The target is 8-oxo-dGTP diphosphatase from a Gammaproteobacteria bacterium.

Target sequence: MQVVAGILQDADARYLITDRANAKSMQDFWEFPGGKLMQGESTADALSRELNEELGIRITAFEHFFSLEHDYPDIRVAIEFFLVGEWQGKPSGVEGQSLQWVSVDDLGESKLLPADQPLVEALRRR

Starting nanobody (VHH), numbered sequentially along the chain: QVQLVESGGGLVQAGGSLRLSCAASGRTDSIIAMGWFRQAPGKEREFVAAIIWSSGSTYYADSVKGRFTISRDNAKNTVYLQMNSLKPEDTAVYYCAAEEGLGLALDEELFYDYWGQGTQVTVSS

Structure prediction before any mutation:
Amino acid sequence: MQVVAGILQDADARYLITDRANAKSMQDFWEFPGGKLMQGESTADALSRELNEELGIRITAFEHFFSLEHDYPDIRVAIEFFLVGEWQGKPSGVEGQSLQWVSVDDLGESKLLPADQPLVEALRRR
Amino acid sequence: QVQLVESGGGLVQAGGSLRLSCAASGRTDSIIAMGWFRQAPGKEREFVAAIIWSSGSTYYADSVKGRFTISRDNAKNTVYLQMNSLKPEDTAVYYCAAEEGLGLALDEELFYDYWGQGTQVTVSS
């Protein structure tokens, strides 16, 4: 299973996180916006599609920043995080989710998915 | 290299209460979350409850929310499932599970690394 996520940073060095109010599970958590790859979809195409669907933006520049992976007994999961350097449009909760811009110092106090904690440490060291 | 041992199962009348325990041993410092699943005869194993080790945040399946409480005792490396207002449909083998992975979906059995042997809970009408 492959997952992509976007890291958007505003002019005040804050990062965009979204709630999971409309998700199937883990509904009390916040996350970096993204989702699963579709069959035959590249990571770049998946990132562009997910951020358009969730935030209503068109990303125009991004680069790979961080990877997480784990081998469960019956499935391997990989998450690829991309720094999104440029986009068109104003991020909004297109699917009804809430958005929050959070400094790196406050990300540790956000109720992020457990998977995002190593990412927060990597962002802190940027 | 984590071992999980459930205890506390048994027979109880409808409306009664039961407390399950799951003791973790081995290399437990890598555990991100622990949870309970159950399997009734002829059914697929289903999610019951989970707790995130670092934050203490809890999750419940809709069918048990308000009746069941998951908790942990850090000193004993043990998770508990307090089951109140039990119904015959709660009859199942209850399994403790632990994960040291990513914590993406605590209600999905595919995302758990270690499993206990299970303990039988039977709720009579």
């Amino acid at each position: 299973m492959q997952v992509v996520a976007g890291i958007l940073q505003d002019a005040d060095a804050r990062y965009l996180i979204t709630d999971r109010a409309n998700a199937k599970s883990m509904q009390d958590f916040w996350e970096f916006p993204g989702g699963k790859l579709m069959q035959g979809e590249s990571t770049a195409d998946a990132l562009s599609r997910e951020l358009n669907e969730e935030l209503g933006i068109r990303i125009t520049a991004f680069e790979h920043f961080f990877s997480l992976e784990h081998d469960y007994p019956d499935i391997r999961v990989a998450i690829e995080f991309f720094l999104v350097g440029e986009w068109q449009g104003k991020p909004s909760g297109v699917e009804g989710q809430s958005l929050q811009w959070v400094s790196v110092d406050d990300l540790g106090e956000s109720k992020l998915l457990p998977a995002d904690q190593p990412l927060v440490e990597a962002l802190r060291r940027r | 290299q984590v071992q999980l041992v459930e205890s506390g199962g048994g027979l109880v009348q409808a409306g009664g209460s039961l407390r399950l325990s799951c003791a973790a041993s081995g290399r437990t410092d890598s555990i991100i979350a622990m949870g309970w699943f159950r399997q009734a005869p002829g059914k697929e194993r289903e999610f019951v409850a989970a707790i995130i080790w670092s934050s203490g945040s809890t999750y419940y399946a809709d069918s048990v929310k308000g009746r069941f409480t998951i908790s942990r005792d850090n000193a004993k490396n043990t998770v508990y499932l307090q089951m109140n207002s039990l119904k015959p449909e709660d009859t199942a083998v209850y399994y403790c599970a632990a994960e040291e992975g990513l914590g993406l979906a605590l209600d999905e059995e595919l995302f758990y690394d270690y499993w206990g042997q299970g303990t039988q809970v039977t709720v009579s009408s």

Nothing here is measured in an assay; all structures and effects on binding are computed predictions.

The first variant carries S57D in CDR2 of the binder, where the original serine only grazes target K111. S57D is predicted to improve binding over the starting design. The aspartate packs against K111, while binder Y59 gains a hydrogen bond to target Q27 and binder E99 gains packing against target Y72. A negative charge beside the lysine plausibly helps, although no salt bridge is modelled. S57D is carried forward, and this variant becomes the reference, the best design so far and the basis for further substitutions.

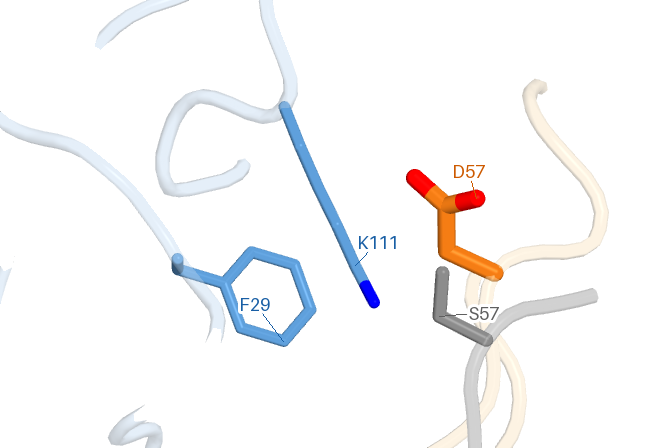
S57D beside target F29 and K111, with the old side chain in gray, the new one in orange and target residues in blue. The close-ups each come from a single predicted structure, whose polar contacts are dashed; some don't hold up in repeat predictions, and the text doesn't count them.

E99F replaces the CDR3 glutamate that hydrogen-bonds to and rests against Y72, on a target strand. The E99F variant is expected to bind the target far less avidly than the reference. The phenylalanine finds no stable contact with the target, although binder L102 picks up target L68. The ring cannot replace the carboxylate as a hydrogen-bond acceptor, which probably accounts for much of the loss.

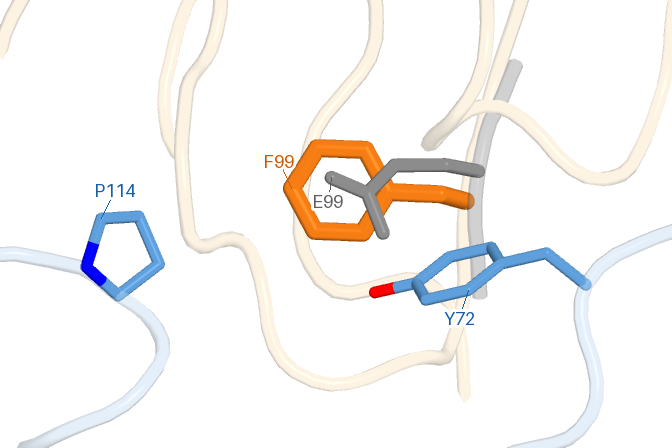
E99F with target Y72 and P114.

D113A removes a CDR3 carboxylate that hydrogen-bonds to target H70 and lies against both H70 and Y72. After D113A, the binder is predicted to bind about as before. The alanine touches target P73 instead. The backbone of binder T58 gains a hydrogen bond to target K111 and binder L110 meets target I75, while binder F111 loses target V77. These changes may offset one another, or the bond to H70 may contribute little. The reference keeps D113.

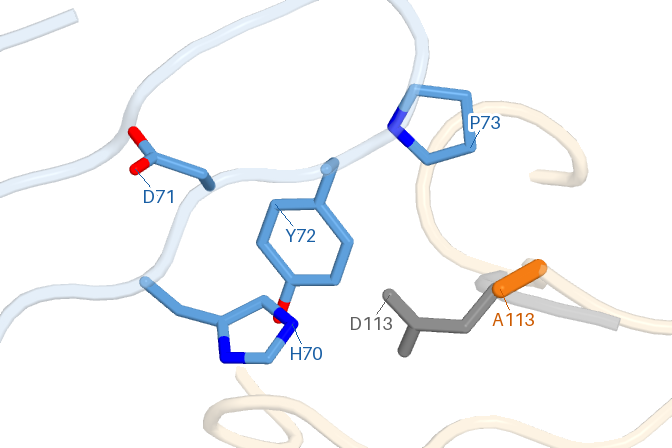
D113A with target H70, D71, Y72 and P73.

E99M puts a flexible, nonpolar side chain in place of the binder glutamate that bonds to target Y72. E99M is predicted to impair binding. The methionine leaves Y72 for target P114. The backbone hydrogen bond to target A115 shifts from binder L102 to G103, and among other rearrangements, binder Y59 loses its bond to target Q27 and binder F111 loses target M1. The new nonpolar contact apparently does not make up for the polar link to Y72.

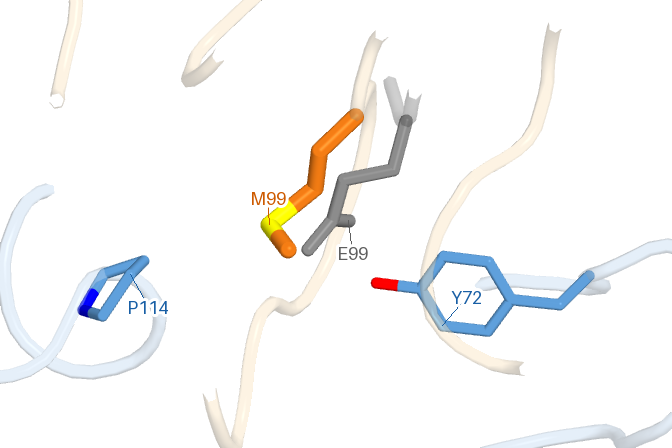
E99M with target Y72 and P114.

D107I changes a CDR3 aspartate that hydrogen-bonds to S25 in a target loop. This variant is expected to bind much less avidly than the reference. The isoleucine only brushes target K24 and S25, and binder Y59 loses its hydrogen bonds to target Q27 and the M26 backbone. Gains elsewhere, including a salt bridge between binder D57 and target K111, do not compensate. A branched hydrophobic residue seems to disrupt the polar contacts along this target loop.

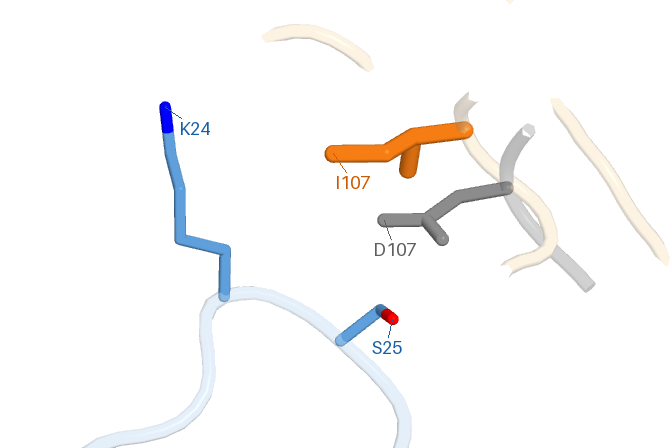
D107I with target K24 and S25.

D113N exchanges the binder aspartate that contacts target H70 and Y72 for its neutral amide. After D113N, predicted binding is about the same. The asparagine keeps the hydrogen bond to H70 and the packing against Y72. Together with the alanine result, this suggests that the negative charge at position 113 is dispensable. The substitution is not carried forward.

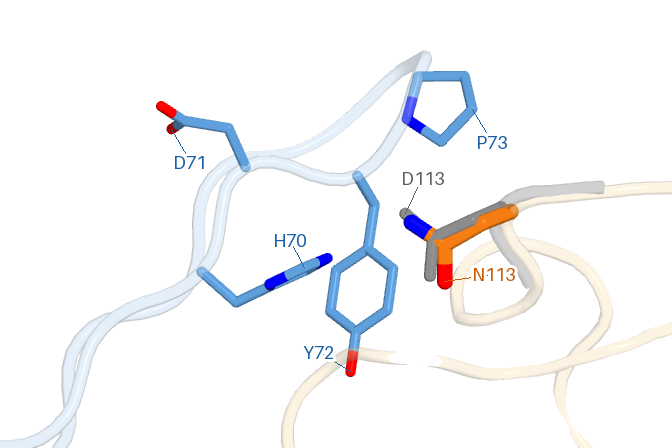
D113N with target H70, D71, Y72 and P73.

G103L adds a side chain to a CDR3 glycine that makes only glancing contact with target Y72, P114 and A115. G103L is expected to weaken binding. The leucine packs against P114 and binder L104 reaches target V77, but binder D57 loses target K111 and binder Y59 loses its hydrogen bonds to target M26 and Q27. The added bulk may shift the binder enough to loosen CDR2, so that a local gain costs contacts elsewhere.

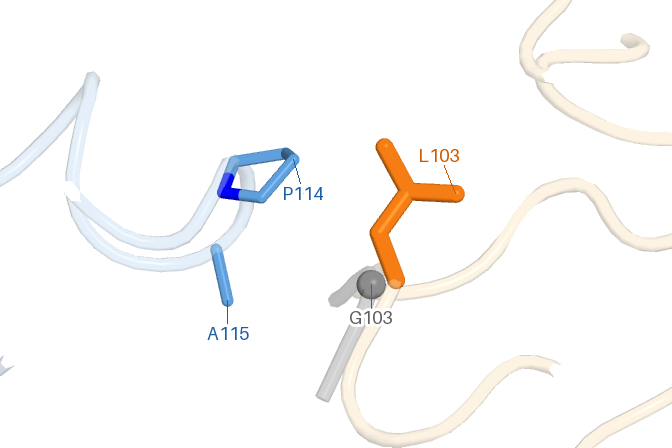
G103L with target P114 and A115.

F111V shrinks a CDR3 residue whose ring lies against target M1, Y72, I75 and V77. The F111V variant is predicted to bind far less avidly than the reference. Of those partners the valine retains only Y72. Binder Y59 also loses its bond to target Q27, while binder D107 gains packing against target S25. Valine is hydrophobic but appears too short to cover this largely nonpolar patch on the target strands.

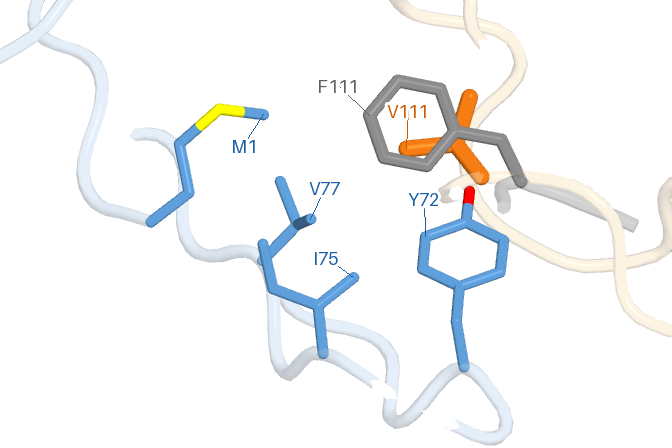
F111V with target M1, Y72, I75 and V77.

I52P alters the CDR2 isoleucine that sits against target F29 and P114. After I52P, the binder is expected to bind about as tightly as before. The proline keeps P114 and gives up F29. New backbone hydrogen bonds join binder T58 to target K111 and binder G103 to target A115, and binder L102 reaches target L68. These additions may balance the lost contact. The reference retains I52.

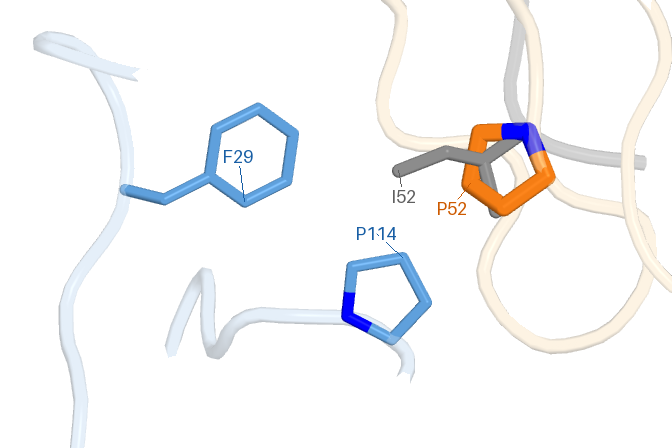
I52P with target F29 and P114.

G101F places an aromatic ring at a CDR3 glycine that lightly touches target H70 and Y72. G101F is predicted to impair binding. The ring packs against target L68, H70 and Y72, and binder I32 gains target P114. However, binder L102 loses H70, binder I52 loses P114 and binder D57 loses target K111. The new side chain seems to gain its contacts by displacing established ones, and the loop may also need the backbone freedom of glycine.

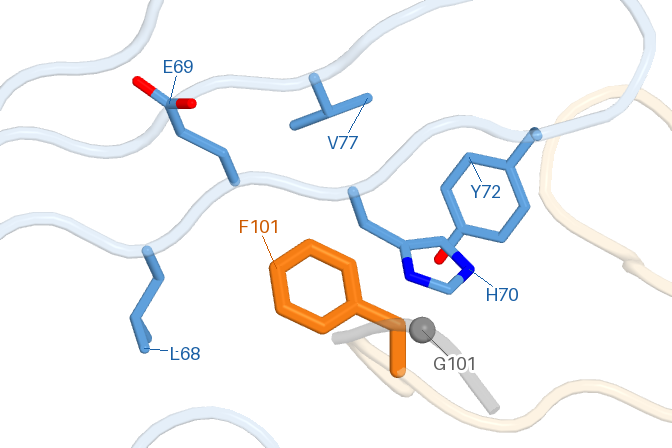
G101F with target L68, E69, H70, Y72 and V77.

I52F enlarges the binder side chain that contacts target F29 and P114. The I52F variant is predicted to bind less avidly than the reference. The phenylalanine keeps both partners and adds target M26, while binder Y59 loses its hydrogen bond to target Q27. Crowding near that target loop is one possible cause, but the contacts alone do not clearly explain the result.

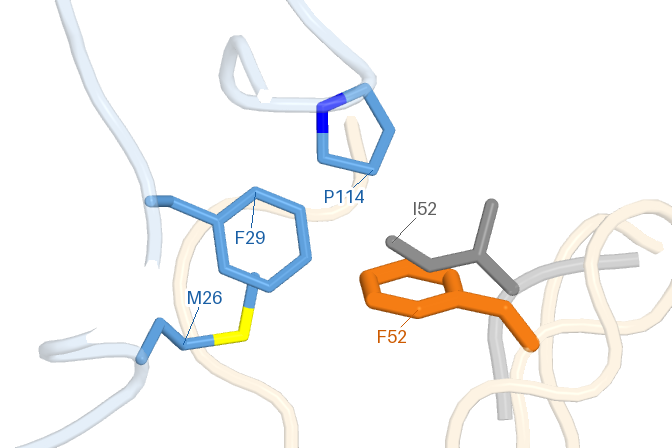
I52F with target M26, F29 and P114.

G101E introduces a charged side chain at the binder glycine that skims target H70 and Y72. After G101E, the binder is expected to bind much more loosely. The glutamate rests against H70, but neighbouring binder L102 loses its backbone hydrogen bond to target Y72 and its packing against target I79. Both an aromatic and an acidic residue at position 101 disturb L102, which suggests that glycine helps the loop seat this leucine.

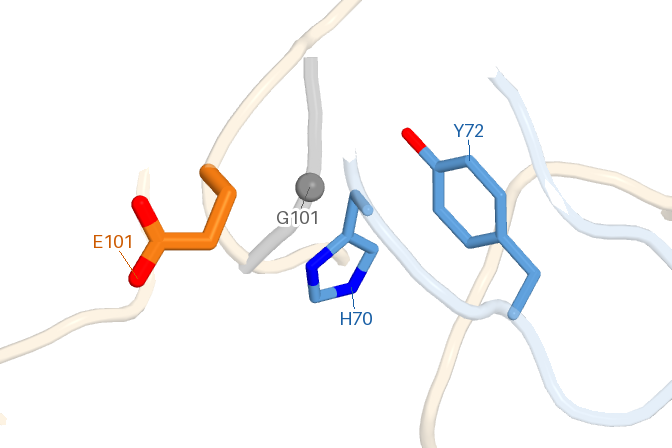
G101E with target H70 and Y72.

A105L lengthens a CDR3 alanine that has only marginal contact with target M26. A105L is predicted to improve binding. The leucine lies near target R20, S25 and M26 but touches them only lightly, and no contacts are gained or lost elsewhere. The contacts therefore do not explain the gain, although the larger side chain may shield some surface near M26 or steady CDR3. This variant, carrying S57D and A105L, becomes the reference.

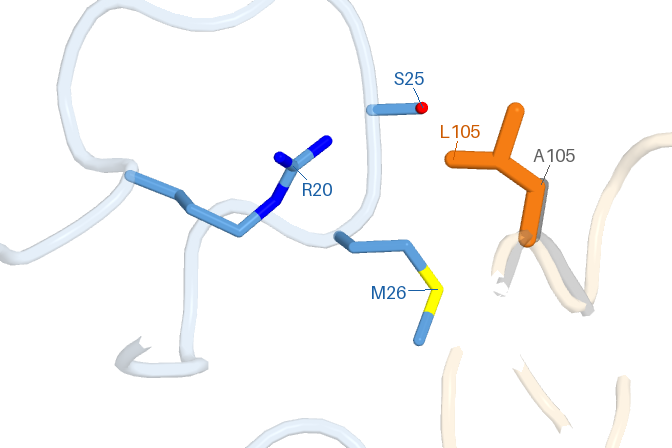
A105L with target R20, S25 and M26.

E100Y replaces a CDR3 glutamate that only grazes target H70. The E100Y variant is expected to bind about as well as the new reference. The tyrosine makes similarly faint contact with H70, and the other contacts are unchanged. Tolerance of such a change in charge and shape suggests that this side chain contributes little to the interface. E100 is retained.

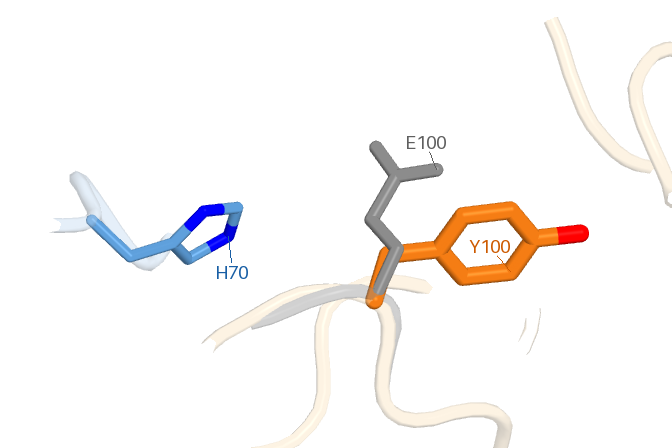
E100Y with target H70.

E99Q removes the charge but preserves the approximate shape of the binder glutamate that hydrogen-bonds to target Y72. E99Q is predicted to weaken binding. The glutamine loses the bond and hardly contacts Y72, although binder L102, L104 and D107 gain contacts with target L68, V77 and S25, respectively. A carboxylate is a stronger hydrogen-bond acceptor than an amide, which may be why even this conservative substitution falls short.

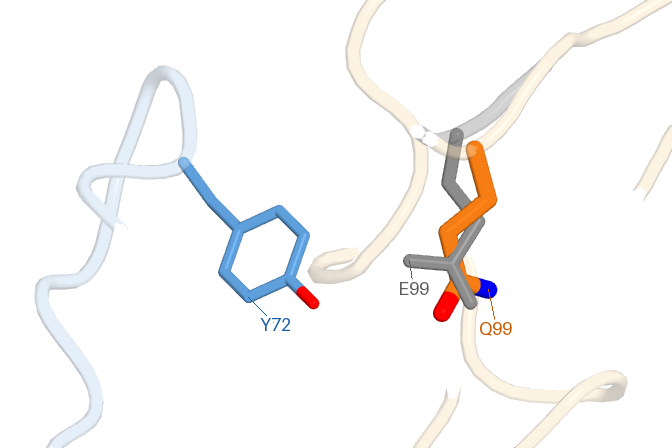
E99Q with target Y72.

L105P puts proline in place of the binder leucine that sits loosely beside target R20, S25 and M26. After L105P, the binder is expected to bind far more loosely. The proline makes the same light contacts, but adjacent binder L104 moves from target A115 to Y72 and V77. Binder Y59 loses its bond to target Q27, and binder L102 gains target L68. Proline restricts the backbone and lacks an amide hydrogen, so a distorted CDR3 is a plausible cause.

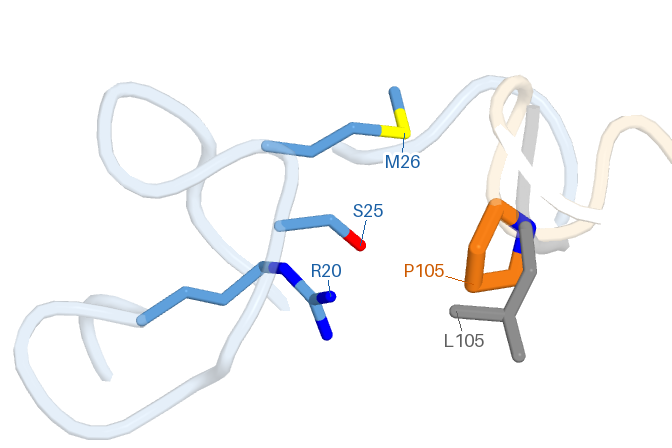
L105P with target R20, S25 and M26.

E99F is next made in the reference that contains A105L, again replacing the glutamate bonded to target Y72. This variant is predicted to bind much less avidly than the reference. As before, the phenylalanine has no lasting target contact. The backbone of binder G103 now bonds to Y72, and binder L102 and L104 add packing, but binder Y59 loses its bond to target Q27 and binder D113 its packing against target H70. The large predicted loss in both backgrounds supports a specific role for the glutamate.

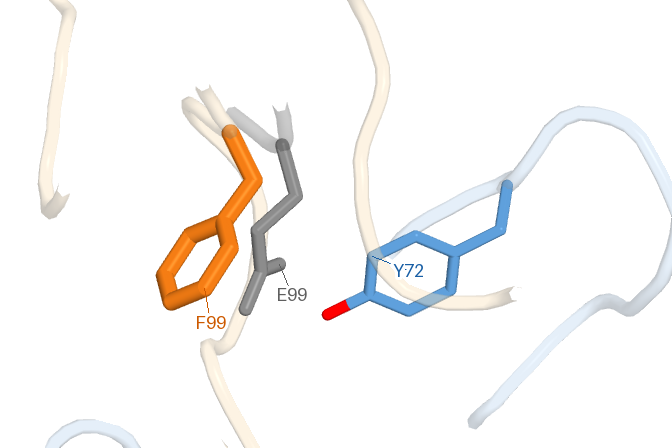
E99F in the A105L background, with target Y72.

L106D substitutes aspartate for the CDR3 leucine that packs against target M26. L106D is expected to impair binding severely. The aspartate only skims target S25 and M26, and binder Y59 loses its hydrogen bonds to target Q27 and the M26 backbone, although binder D107 gains packing against S25. A short, charged side chain is a poor partner for methionine, and losing this hydrophobic contact may also unsettle Y59.

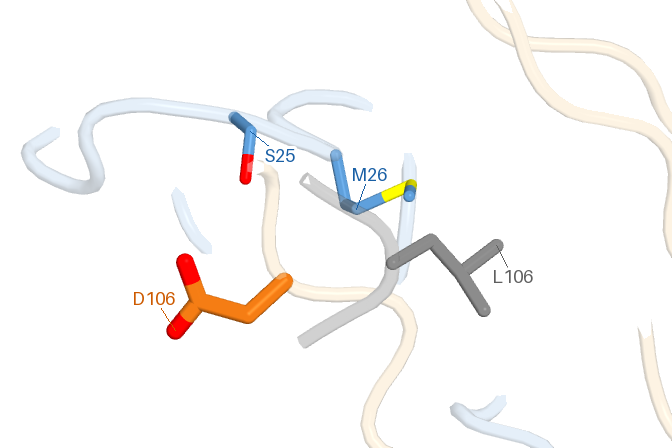
L106D with target S25 and M26.

The best design overall carries S57D and A105L. It is predicted to bind far better than the starting nanobody, and its interface is modelled with confidence.

Final sequence: QVQLVESGGGLVQAGGSLRLSCAASGRTDSIIAMGWFRQAPGKEREFVAAIIWSSGDTYYADSVKGRFTISRDNAKNTVYLQMNSLKPEDTAVYYCAAEEGLGLLLDEELFYDYWGQGTQVTVSS

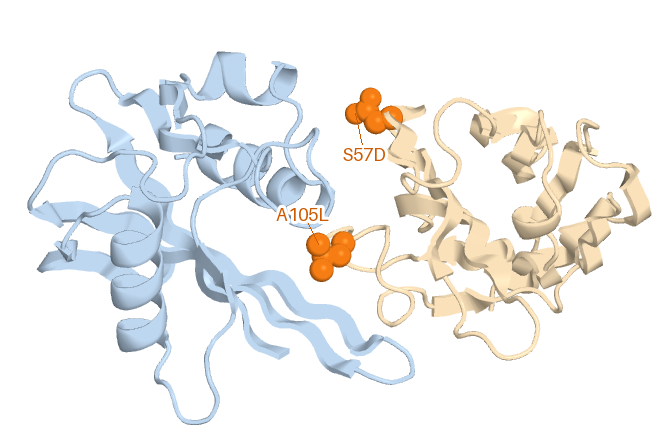
The final complex, with the target in pale blue, the binder in pale orange and the substituted side chains D57 and L105 as orange spheres.

The predictions favor a binder whose CDR3 covers the target strands with large hydrophobic side chains. Binder F111 spans target M1, Y72, I75 and V77, a reach that valine lacks. Binder L102 lies against target E69, H70, V77 and I79, with backbone hydrogen bonds to target Y72 and A115, and binder L104 also meets A115, although neither leucine is tested by substitution. Alongside this packing, binder position 99 favors a glutamate bonded to target Y72 over glutamine, methionine or phenylalanine.

Along the target loop from S25 to Q27, the predictions favor hydrophobic binder L106 against target M26, polar binder D107 near target S25, and binder Y59 placed to hydrogen-bond with target M26 and Q27. They also prefer aspartate at binder position 57, beside target K111, and leucine at position 105. Binder positions 100 and 113 tolerate the substitutions tried, and position 52 accepts proline but fares worse with phenylalanine.

The changes to avoid, on these predictions, are large side chains at binder G101 or G103, proline at 105, an acidic residue at 106 and a branched hydrophobic residue at 107. Added packing does not by itself improve predicted binding, and the favored designs preserve the existing contacts of binder Y59, E99, L102 and F111.